Interviewer: What is the target?

Designer: An S1 motif domain-containing protein from Endopterygota, possibly just one domain of it.

Interviewer: The target sequence is: MENSNVAVLAGDIISEPMEMMKASKKVILGPGLRIEKDTVRASKCGLLKMKPPNTFWIDAYQKRYVPNRGELVIGVVMAKMGDIFRLDIGGSEPASLSYMAFEGATKKNRPDVNVGDIVYARLLIAHPDVEPELVCVDSHGKKGKLGVLHDGFMLG

The starting design, a 63-residue minibinder, is: SPRNLIFQPNPDVPPELVSDPEDEELMSEIDRLLRAADQGDLEAERRLIELMRENGYEVIVVQ

A model of the two together, with the target as the first chain:
Amino acid sequence: MENSNVAVLAGDIISEPMEMMKASKKVILGPGLRIEKDTVRASKCGLLKMKPPNTFWIDAYQKRYVPNRGELVIGVVMAKMGDIFRLDIGGSEPASLSYMAFEGATKKNRPDVNVGDIVYARLLIAHPDVEPELVCVDSHGKKGKLGVLHDGFMLG
Amino acid sequence: SPRNLIFQPNPDVPPELVSDPEDEELMSEIDRLLRAADQGDLEAERRLIELMRENGYEVIVVQ
Repeated sequence: MENSNVAVLAGDIISEPMEMMKASKKVILGPGLRIEKDTVRASKCGLLKMKPPNTFWIDAYQKRYVPNRGELVIGVVMAKMGDIFRLDIGGSEPASLSYMAFEGATKKNRPDVNVGDIVYARLLIAHPDVEPELVCVDSHGKKGKLGVLHDGFMLG
Repeated sequence: SPRNLIFQPNPDVPPELVSDPEDEELMSEIDRLLRAADQGDLEAERRLIELMRENGYEVIVVQ
């Protein structure tokens, strides 16, 4: 049979990769798919794609980045607006990042962030009714790998 | 003996930096390594894991 494109909605359980896991030792889930507790779900709406024998992903209907809470992004600083930086994260609107959202930041010791800088950040707020909000700390107030990126950034 | 592996986008990697499964050159090399690893080639498996990590994926070992 020809490889058919099946339309899926975000949240859908996707059975094809789970069935393939029974038959093969290796399965690749590309963008738009994720396994949790032995269940593969779509995280985006789109067409289910397969490259035989073992690779699956979602060709999403929406190509612009849709911010989702907790996701990691790379943004480019567009502007400094008092206590807030504006970042382009590839979505339909910019995201805000407070200077207080950096480890150790205080009013007297502000992070050195400038227009054009590249920032590795996490979405704290992603809601249709409000501008996306970013942070450069984890839930324990530690930066980890987050913040302004400098030298050659090859993630992985 | 081959391991059961699941590869998926690494949540610590920005989504735009996760390699596109439609990249023909990348997918061709992945397919070659997958076939060899499934036949018990341990070096191919090691190479596959390395390649996937370089391309923004994480590996989950099953069992």

Where does it sit?

Designer: Its first strand pairs with the target's strand at Val27 and Leu29, while its helices lie against the target's Lys26 and Ile28. All structures and binding outcomes here are computed, with no experiment behind them.

Interviewer: The first trial makes edits N4T and I6V. Is the predicted binder stronger or weaker?

Designer: Stronger, so this becomes the working design. Both sit in the first strand. Thr4 packs on the target's Met21, where Asn4 met Lys25, and Val6 keeps isoleucine's contacts with the target's Met21, Leu29 and Ile35. Both new residues suit strands, but neither can be credited alone.

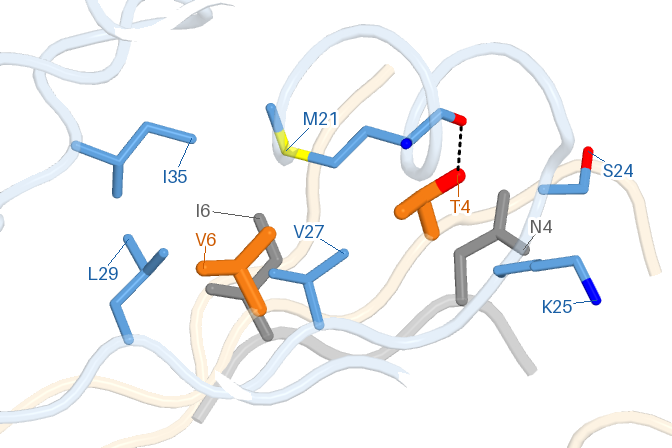
N4T and I6V near target Met21, Lys25, Leu29 and Ile35, with old side chains gray, new ones orange and target residues blue. These views use one predicted model apiece and draw its polar contacts as dashes; the text goes by what most predictions agree on, which may be fewer bonds.

Interviewer: Are L5Q and D12Y expected to enhance or reduce affinity?

Designer: To reduce it sharply, leaving no reliable pose. Leu5 packed on the target's Lys26 and paired with its Val27 backbone; Asp12, in a loop, hydrogen-bonded to the target's Tyr120. Either edit could be responsible.

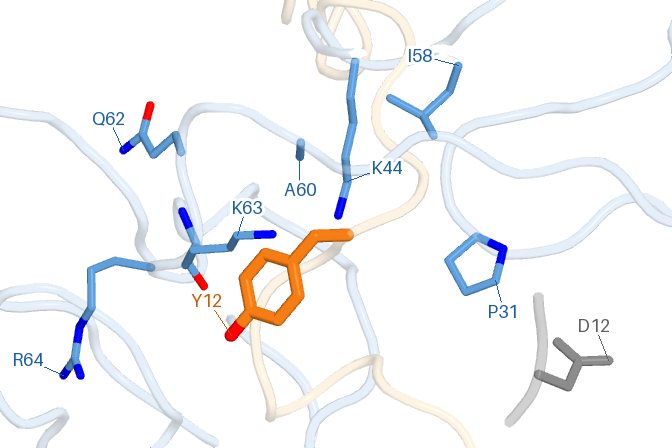
D12Y overlaid on the earlier pose, near target Gln62, Lys63 and Arg64.

Interviewer: How would you classify the predicted effect of D38N?

Designer: Severely detrimental, with no dependable pose. Asp38, in the first helix, made a salt bridge with the target's Lys26 and hydrogen-bonded to its Asn54. Asparagine lacks the charge, which may matter in this design.

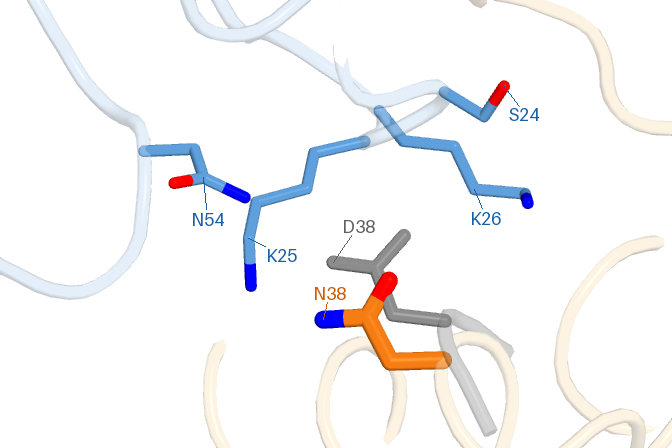
D38N overlaid on the earlier pose, near target Lys25, Lys26 and Asn54.

Interviewer: Does M27S strengthen predicted binding?

Designer: No, it weakens it. Met27, in the first helix, packed on the target's Lys51 and Thr55. Serine reaches only Lys51, probably covering too little surface.

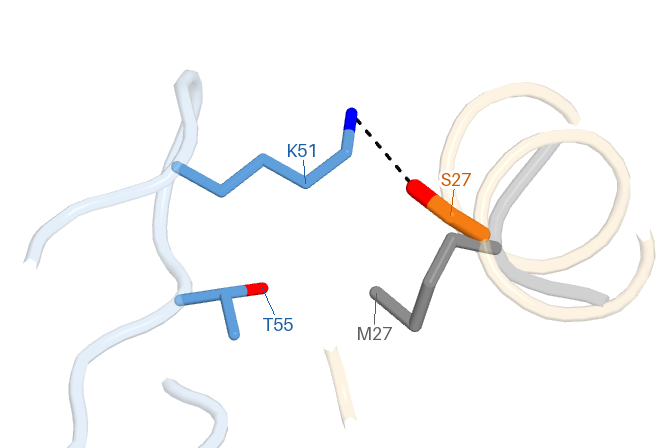
M27S beside target Lys51 and Thr55.

Interviewer: How do P11E and Y57P affect the computed favourability of binding?

Designer: It plummets, and no convincing pose emerges. Pro11, in a loop, grazed the target's Leu72, and Tyr57 brushed target residues Ile28 to Pro31. Proline might disrupt the binder's second strand, though the edits aren't separated.

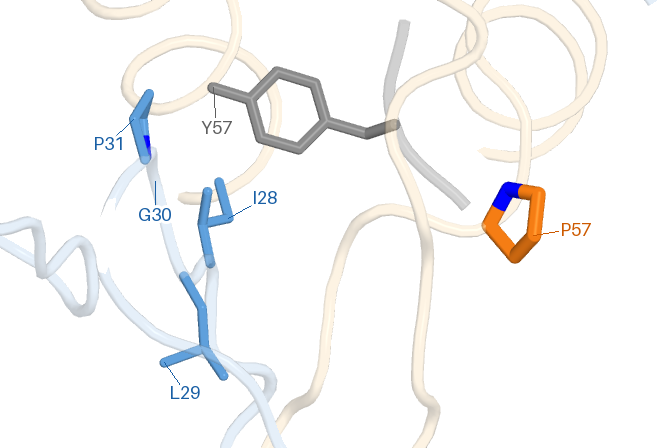
Y57P overlaid on the earlier pose, near target Ile28, Leu29, Gly30 and Pro31.

Interviewer: Any predicted binding penalty from R3E?

Designer: None; it's a bonus, and the working design keeps it. Arg3, in the opening loop, had no lasting contact, and glutamate only skims the target's Ser24. Negative charge may suit the target's nearby Lys25 and Lys26.

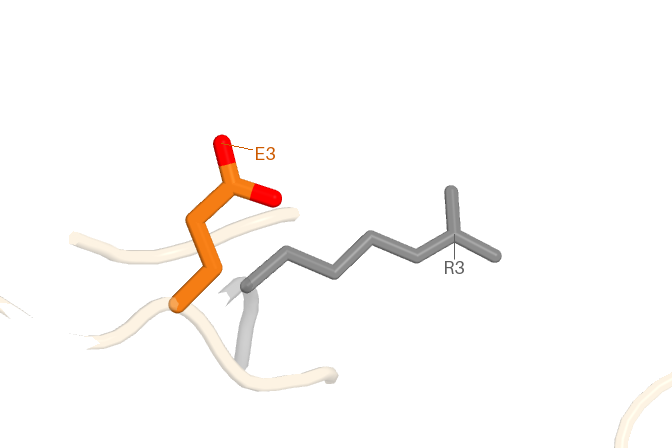
R3E, with no target residue close enough to draw.

Interviewer: With F7I and L34M, is the modelled binder stronger or weaker?

Designer: Much weaker. Ile7 keeps phenylalanine's strand pairing and its contact with the target's Ile28. In the first helix, Met34 keeps leucine's contacts with the target's Lys26 and Ile28 but loses Pro53. The binder's Met52 also leaves Ile28, so the pair may loosen this hydrophobic cluster.

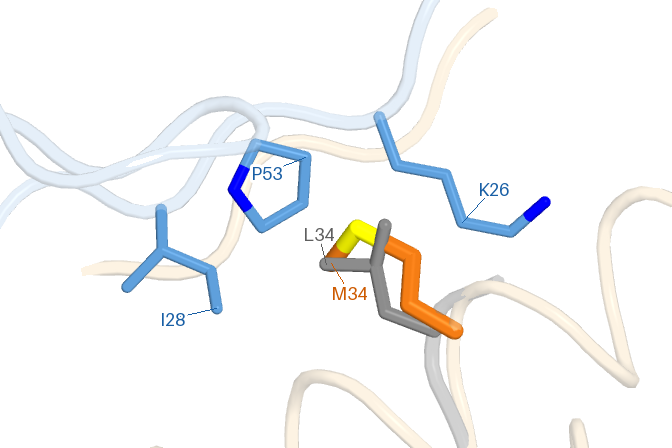
L34M near target Lys26, Ile28 and Pro53.

Interviewer: Is I60Y expected to enhance or reduce affinity?

Designer: To reduce it. Ile60, in the second strand, grazed the target's Ile35. Tyrosine packs there and on the target's Lys37, adding a hydrogen bond, but the binder's Thr4 loses its bond to the target's Lys26 backbone. The bulk may shift the binder.

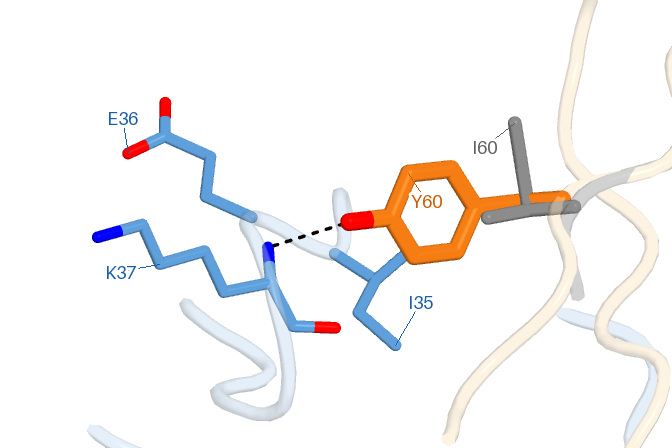
I60Y beside target Ile35 and Lys37.

Interviewer: Is E58M predicted to be enhancing, neutral or detrimental?

Designer: Detrimental. Glu58, in the second strand, lay just within reach of the target's Arg34, while methionine holds no contact. A loose charge attraction is plausibly lost.

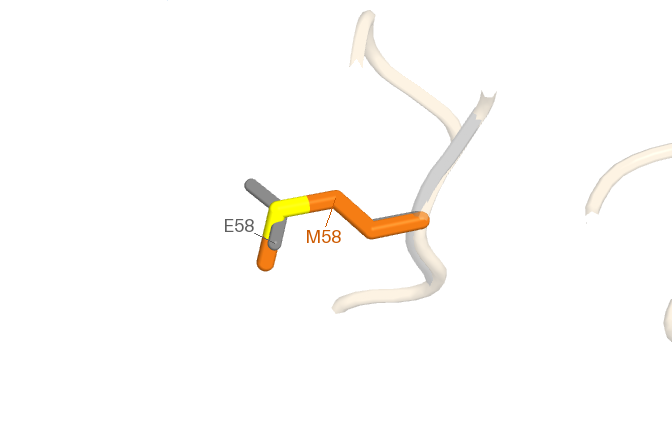
E58M, with no target residue close enough to draw.

Interviewer: Do E24S and A37L strengthen modelled binding?

Designer: No, it gets weaker. Both are in the first helix. Serine loses Glu24's faint contact with the target's Lys51. Leu37 packs on the target's Lys26 as alanine did, but the binder's Asp38 loses its salt bridge there, perhaps through crowding.

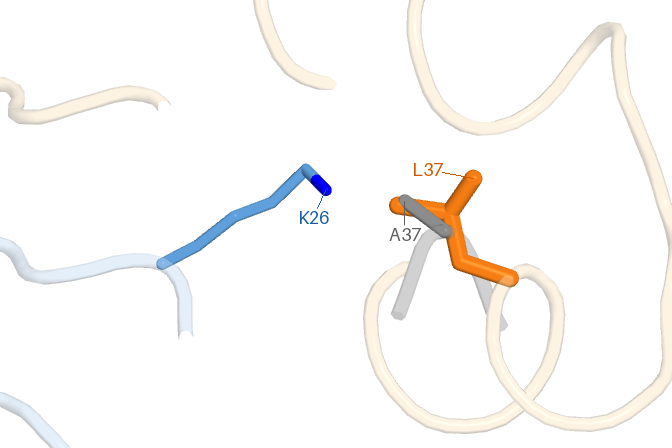
A37L beside target Lys26.

Interviewer: What do L5Y and P9G do to predicted favourability?

Designer: It falls steeply. Tyr5 still touches the target's Lys26 but loses leucine's backbone pairing with Val27. Gly9 loses proline's packing on the target's Gly30 and Pro31. Together they probably loosen the first strand.

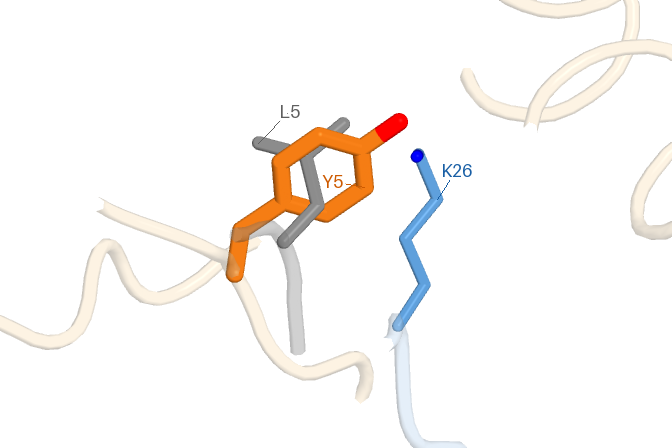
L5Y beside target Lys26.

Interviewer: Any computed penalty from P11E with L34V?

Designer: None, and no bonus, so the working design stays. Glu11 forms a salt bridge with the target's Arg34, which proline only brushed. Val34 largely gives up leucine's packing on the target's Lys26, Ile28 and Pro53. Gain and loss may cancel.

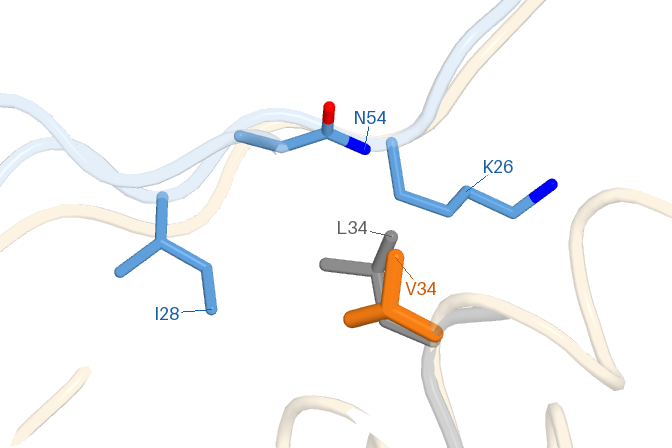
L34V near target Lys26, Ile28 and Asn54.

Interviewer: Do S19A and D38N give a stronger or weaker predicted binder?

Designer: Stronger, and both enter the working design. Loop position 19 has no stable contact either way. Asn38 loses the salt bridge with the target's Lys26 and the bond to Asn54, but still packs on Lys25 and Lys26 and bonds to the Lys26 backbone. The binder's Pro21 and Asp31 gain a hydrogen bond and a salt bridge, respectively, with the target's Lys51. D38N fared badly alone, before R3E, so its effect seems to depend on context.

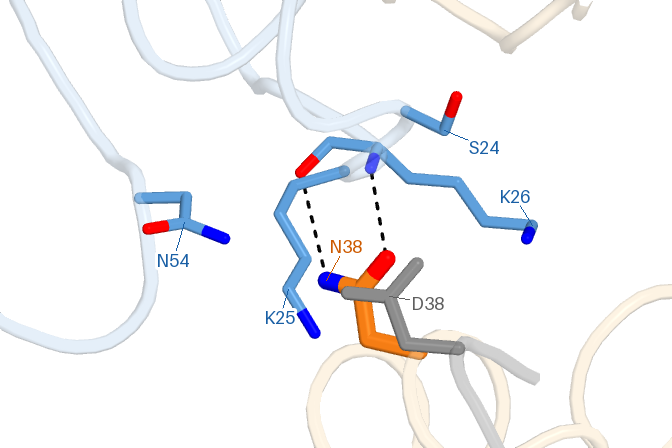
D38N near target Lys25, Lys26 and Asn54.

Interviewer: Should we expect V6I and L34E to enhance or reduce affinity?

Designer: To reduce it greatly. Ile6 keeps valine's contacts and adds the target's Val27. Glu34 hydrogen-bonds to the target's Asn54 but loses leucine's packing on Ile28 and Pro53. A charge likely suits that nonpolar patch poorly, though V6I may contribute.

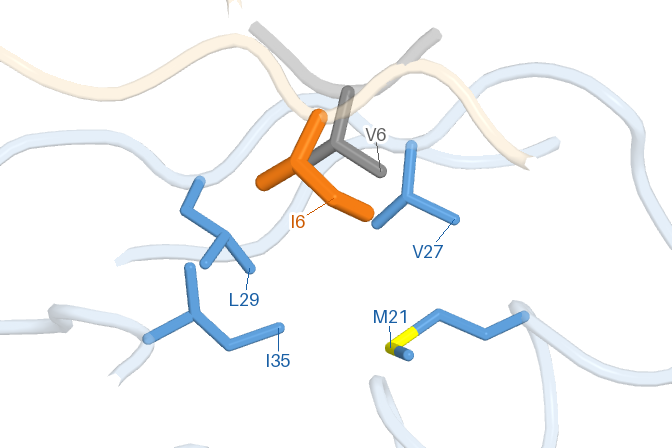
V6I near target Met21, Val27, Leu29 and Ile35.

Interviewer: How does the modelled effect of Q8E classify?

Designer: Strongly detrimental. Glutamate keeps this first-strand position's hydrogen bond to the target's Ile35 backbone and adds a salt bridge with its Arg34. The binder's Thr4 slips off the target's Lys25, but the contacts don't explain so large a drop.

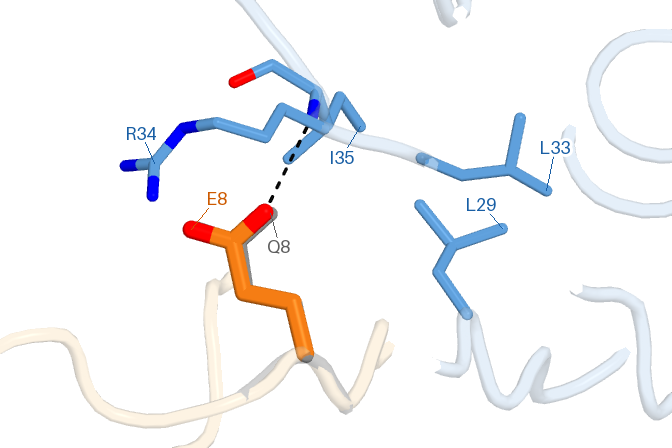
Q8E near target Leu29, Arg34 and Ile35.

Interviewer: Does E3R strengthen predicted binding?

Designer: No, it weakens it. Arginine loses glutamate's light touch on the target's Ser24. This mirrors R3E, again suggesting that positive charge is unwelcome near the target's lysines.

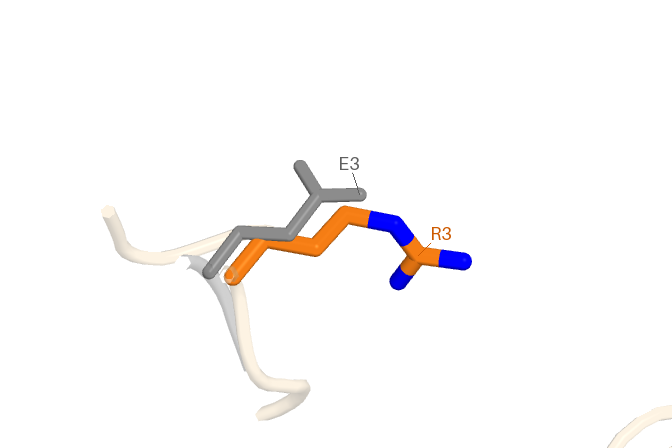
E3R, with no target residue close enough to draw.

Interviewer: How does computed favourability respond to D31A and E45D?

Designer: It goes down. In the first helix, Ala31 loses aspartate's salt bridge with the target's Lys51 and most of its packing on Pro53. In the second, Asp45 keeps glutamate's bridge to the target's Lys26 but no longer packs on it. Either shortening could be costly.

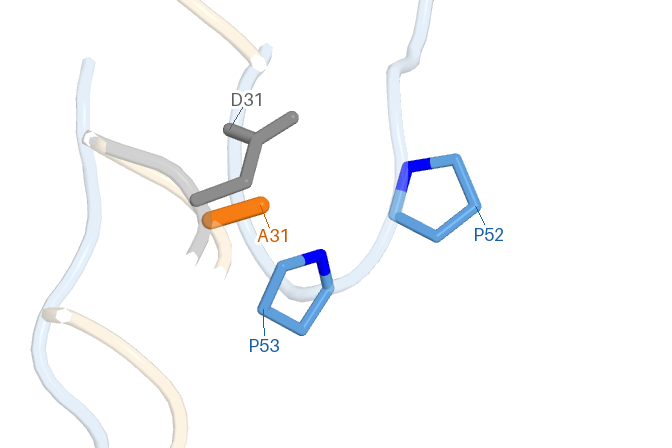
D31A near target Pro52 and Pro53.

Interviewer: Any predicted penalty from L34I and Y57L?

Designer: Yes, a heavy one. Of leucine's target contacts, Ile34 keeps Pro53 but loses Lys26, Ile28 and Asn54. Leu57 loses tyrosine's faint reach to the target's Gly30 and Pro31. The binder's Asp31 also loses its bridge to the target's Lys51, suggesting a shifted helix.

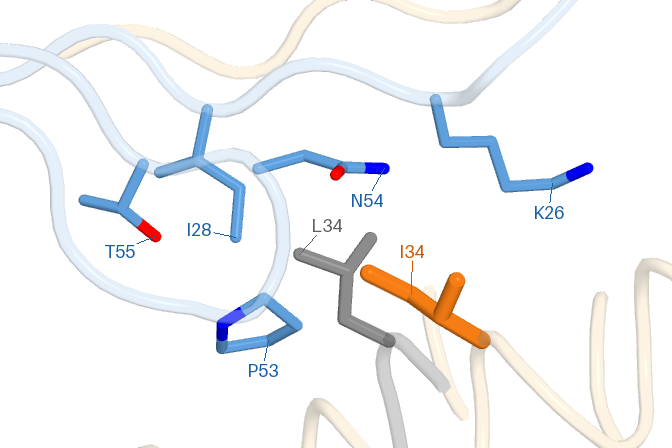
L34I near target Lys26, Ile28, Pro53 and Asn54.

Interviewer: With N38D and Y57V, is the predicted binder stronger or weaker?

Designer: Far weaker. Asp38 regains the salt bridge with the target's Lys26 but loses asparagine's packing and backbone bond. Val57 loses tyrosine's light contacts, and the binder's Leu34 comes off the target's Ile28 and Pro53. The blame can't be divided.

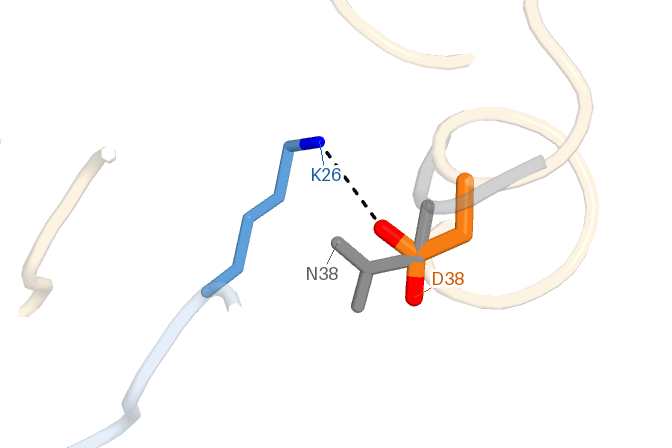
N38D beside target Lys26.

Interviewer: Which design is best overall?

Designer: The one carrying R3E, N4T, I6V, S19A and D38N. Its modelled interface is confident, and it is predicted to bind far better than the start.

Its sequence is: SPETLVFQPNPDVPPELVADPEDEELMSEIDRLLRAANQGDLEAERRLIELMRENGYEVIVVQ

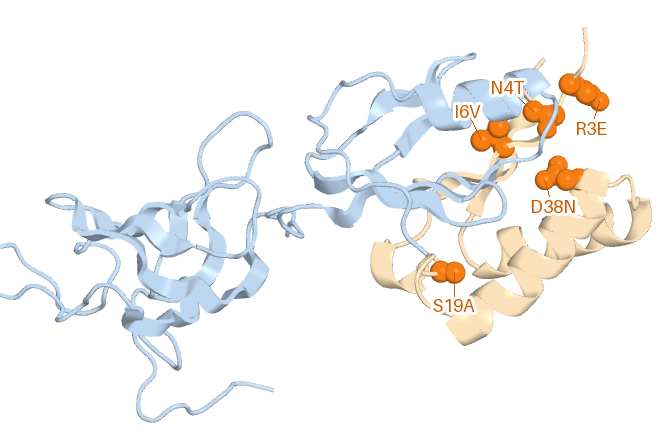
The final complex, target pale blue and binder pale orange, with side chains changed from the start as orange spheres.

Interviewer: So what does this target want from a binder?

Designer: The predictions favor a strand paired with the target's Val27 and Leu29, carrying Thr4, Leu5, Val6, Phe7, a neutral Gln8 and Pro9. They favor hydrophobic cover for the target's Ile28 and Pro53, centred on the binder's Leu34, and methionine over serine at binder position 27. Acidic side chains suit binder positions 3, 31, 45 and 58, toward the target's lysines and Arg34, while asparagine at 38 is favored only in context.

They argue against arginine at binder position 3, glutamate at 8 and tyrosine at 60. Replacing the binder's Leu5, Leu34 or Tyr57 never helps, though those edits all come in pairs. An added salt bridge alone is no promise of better predicted binding.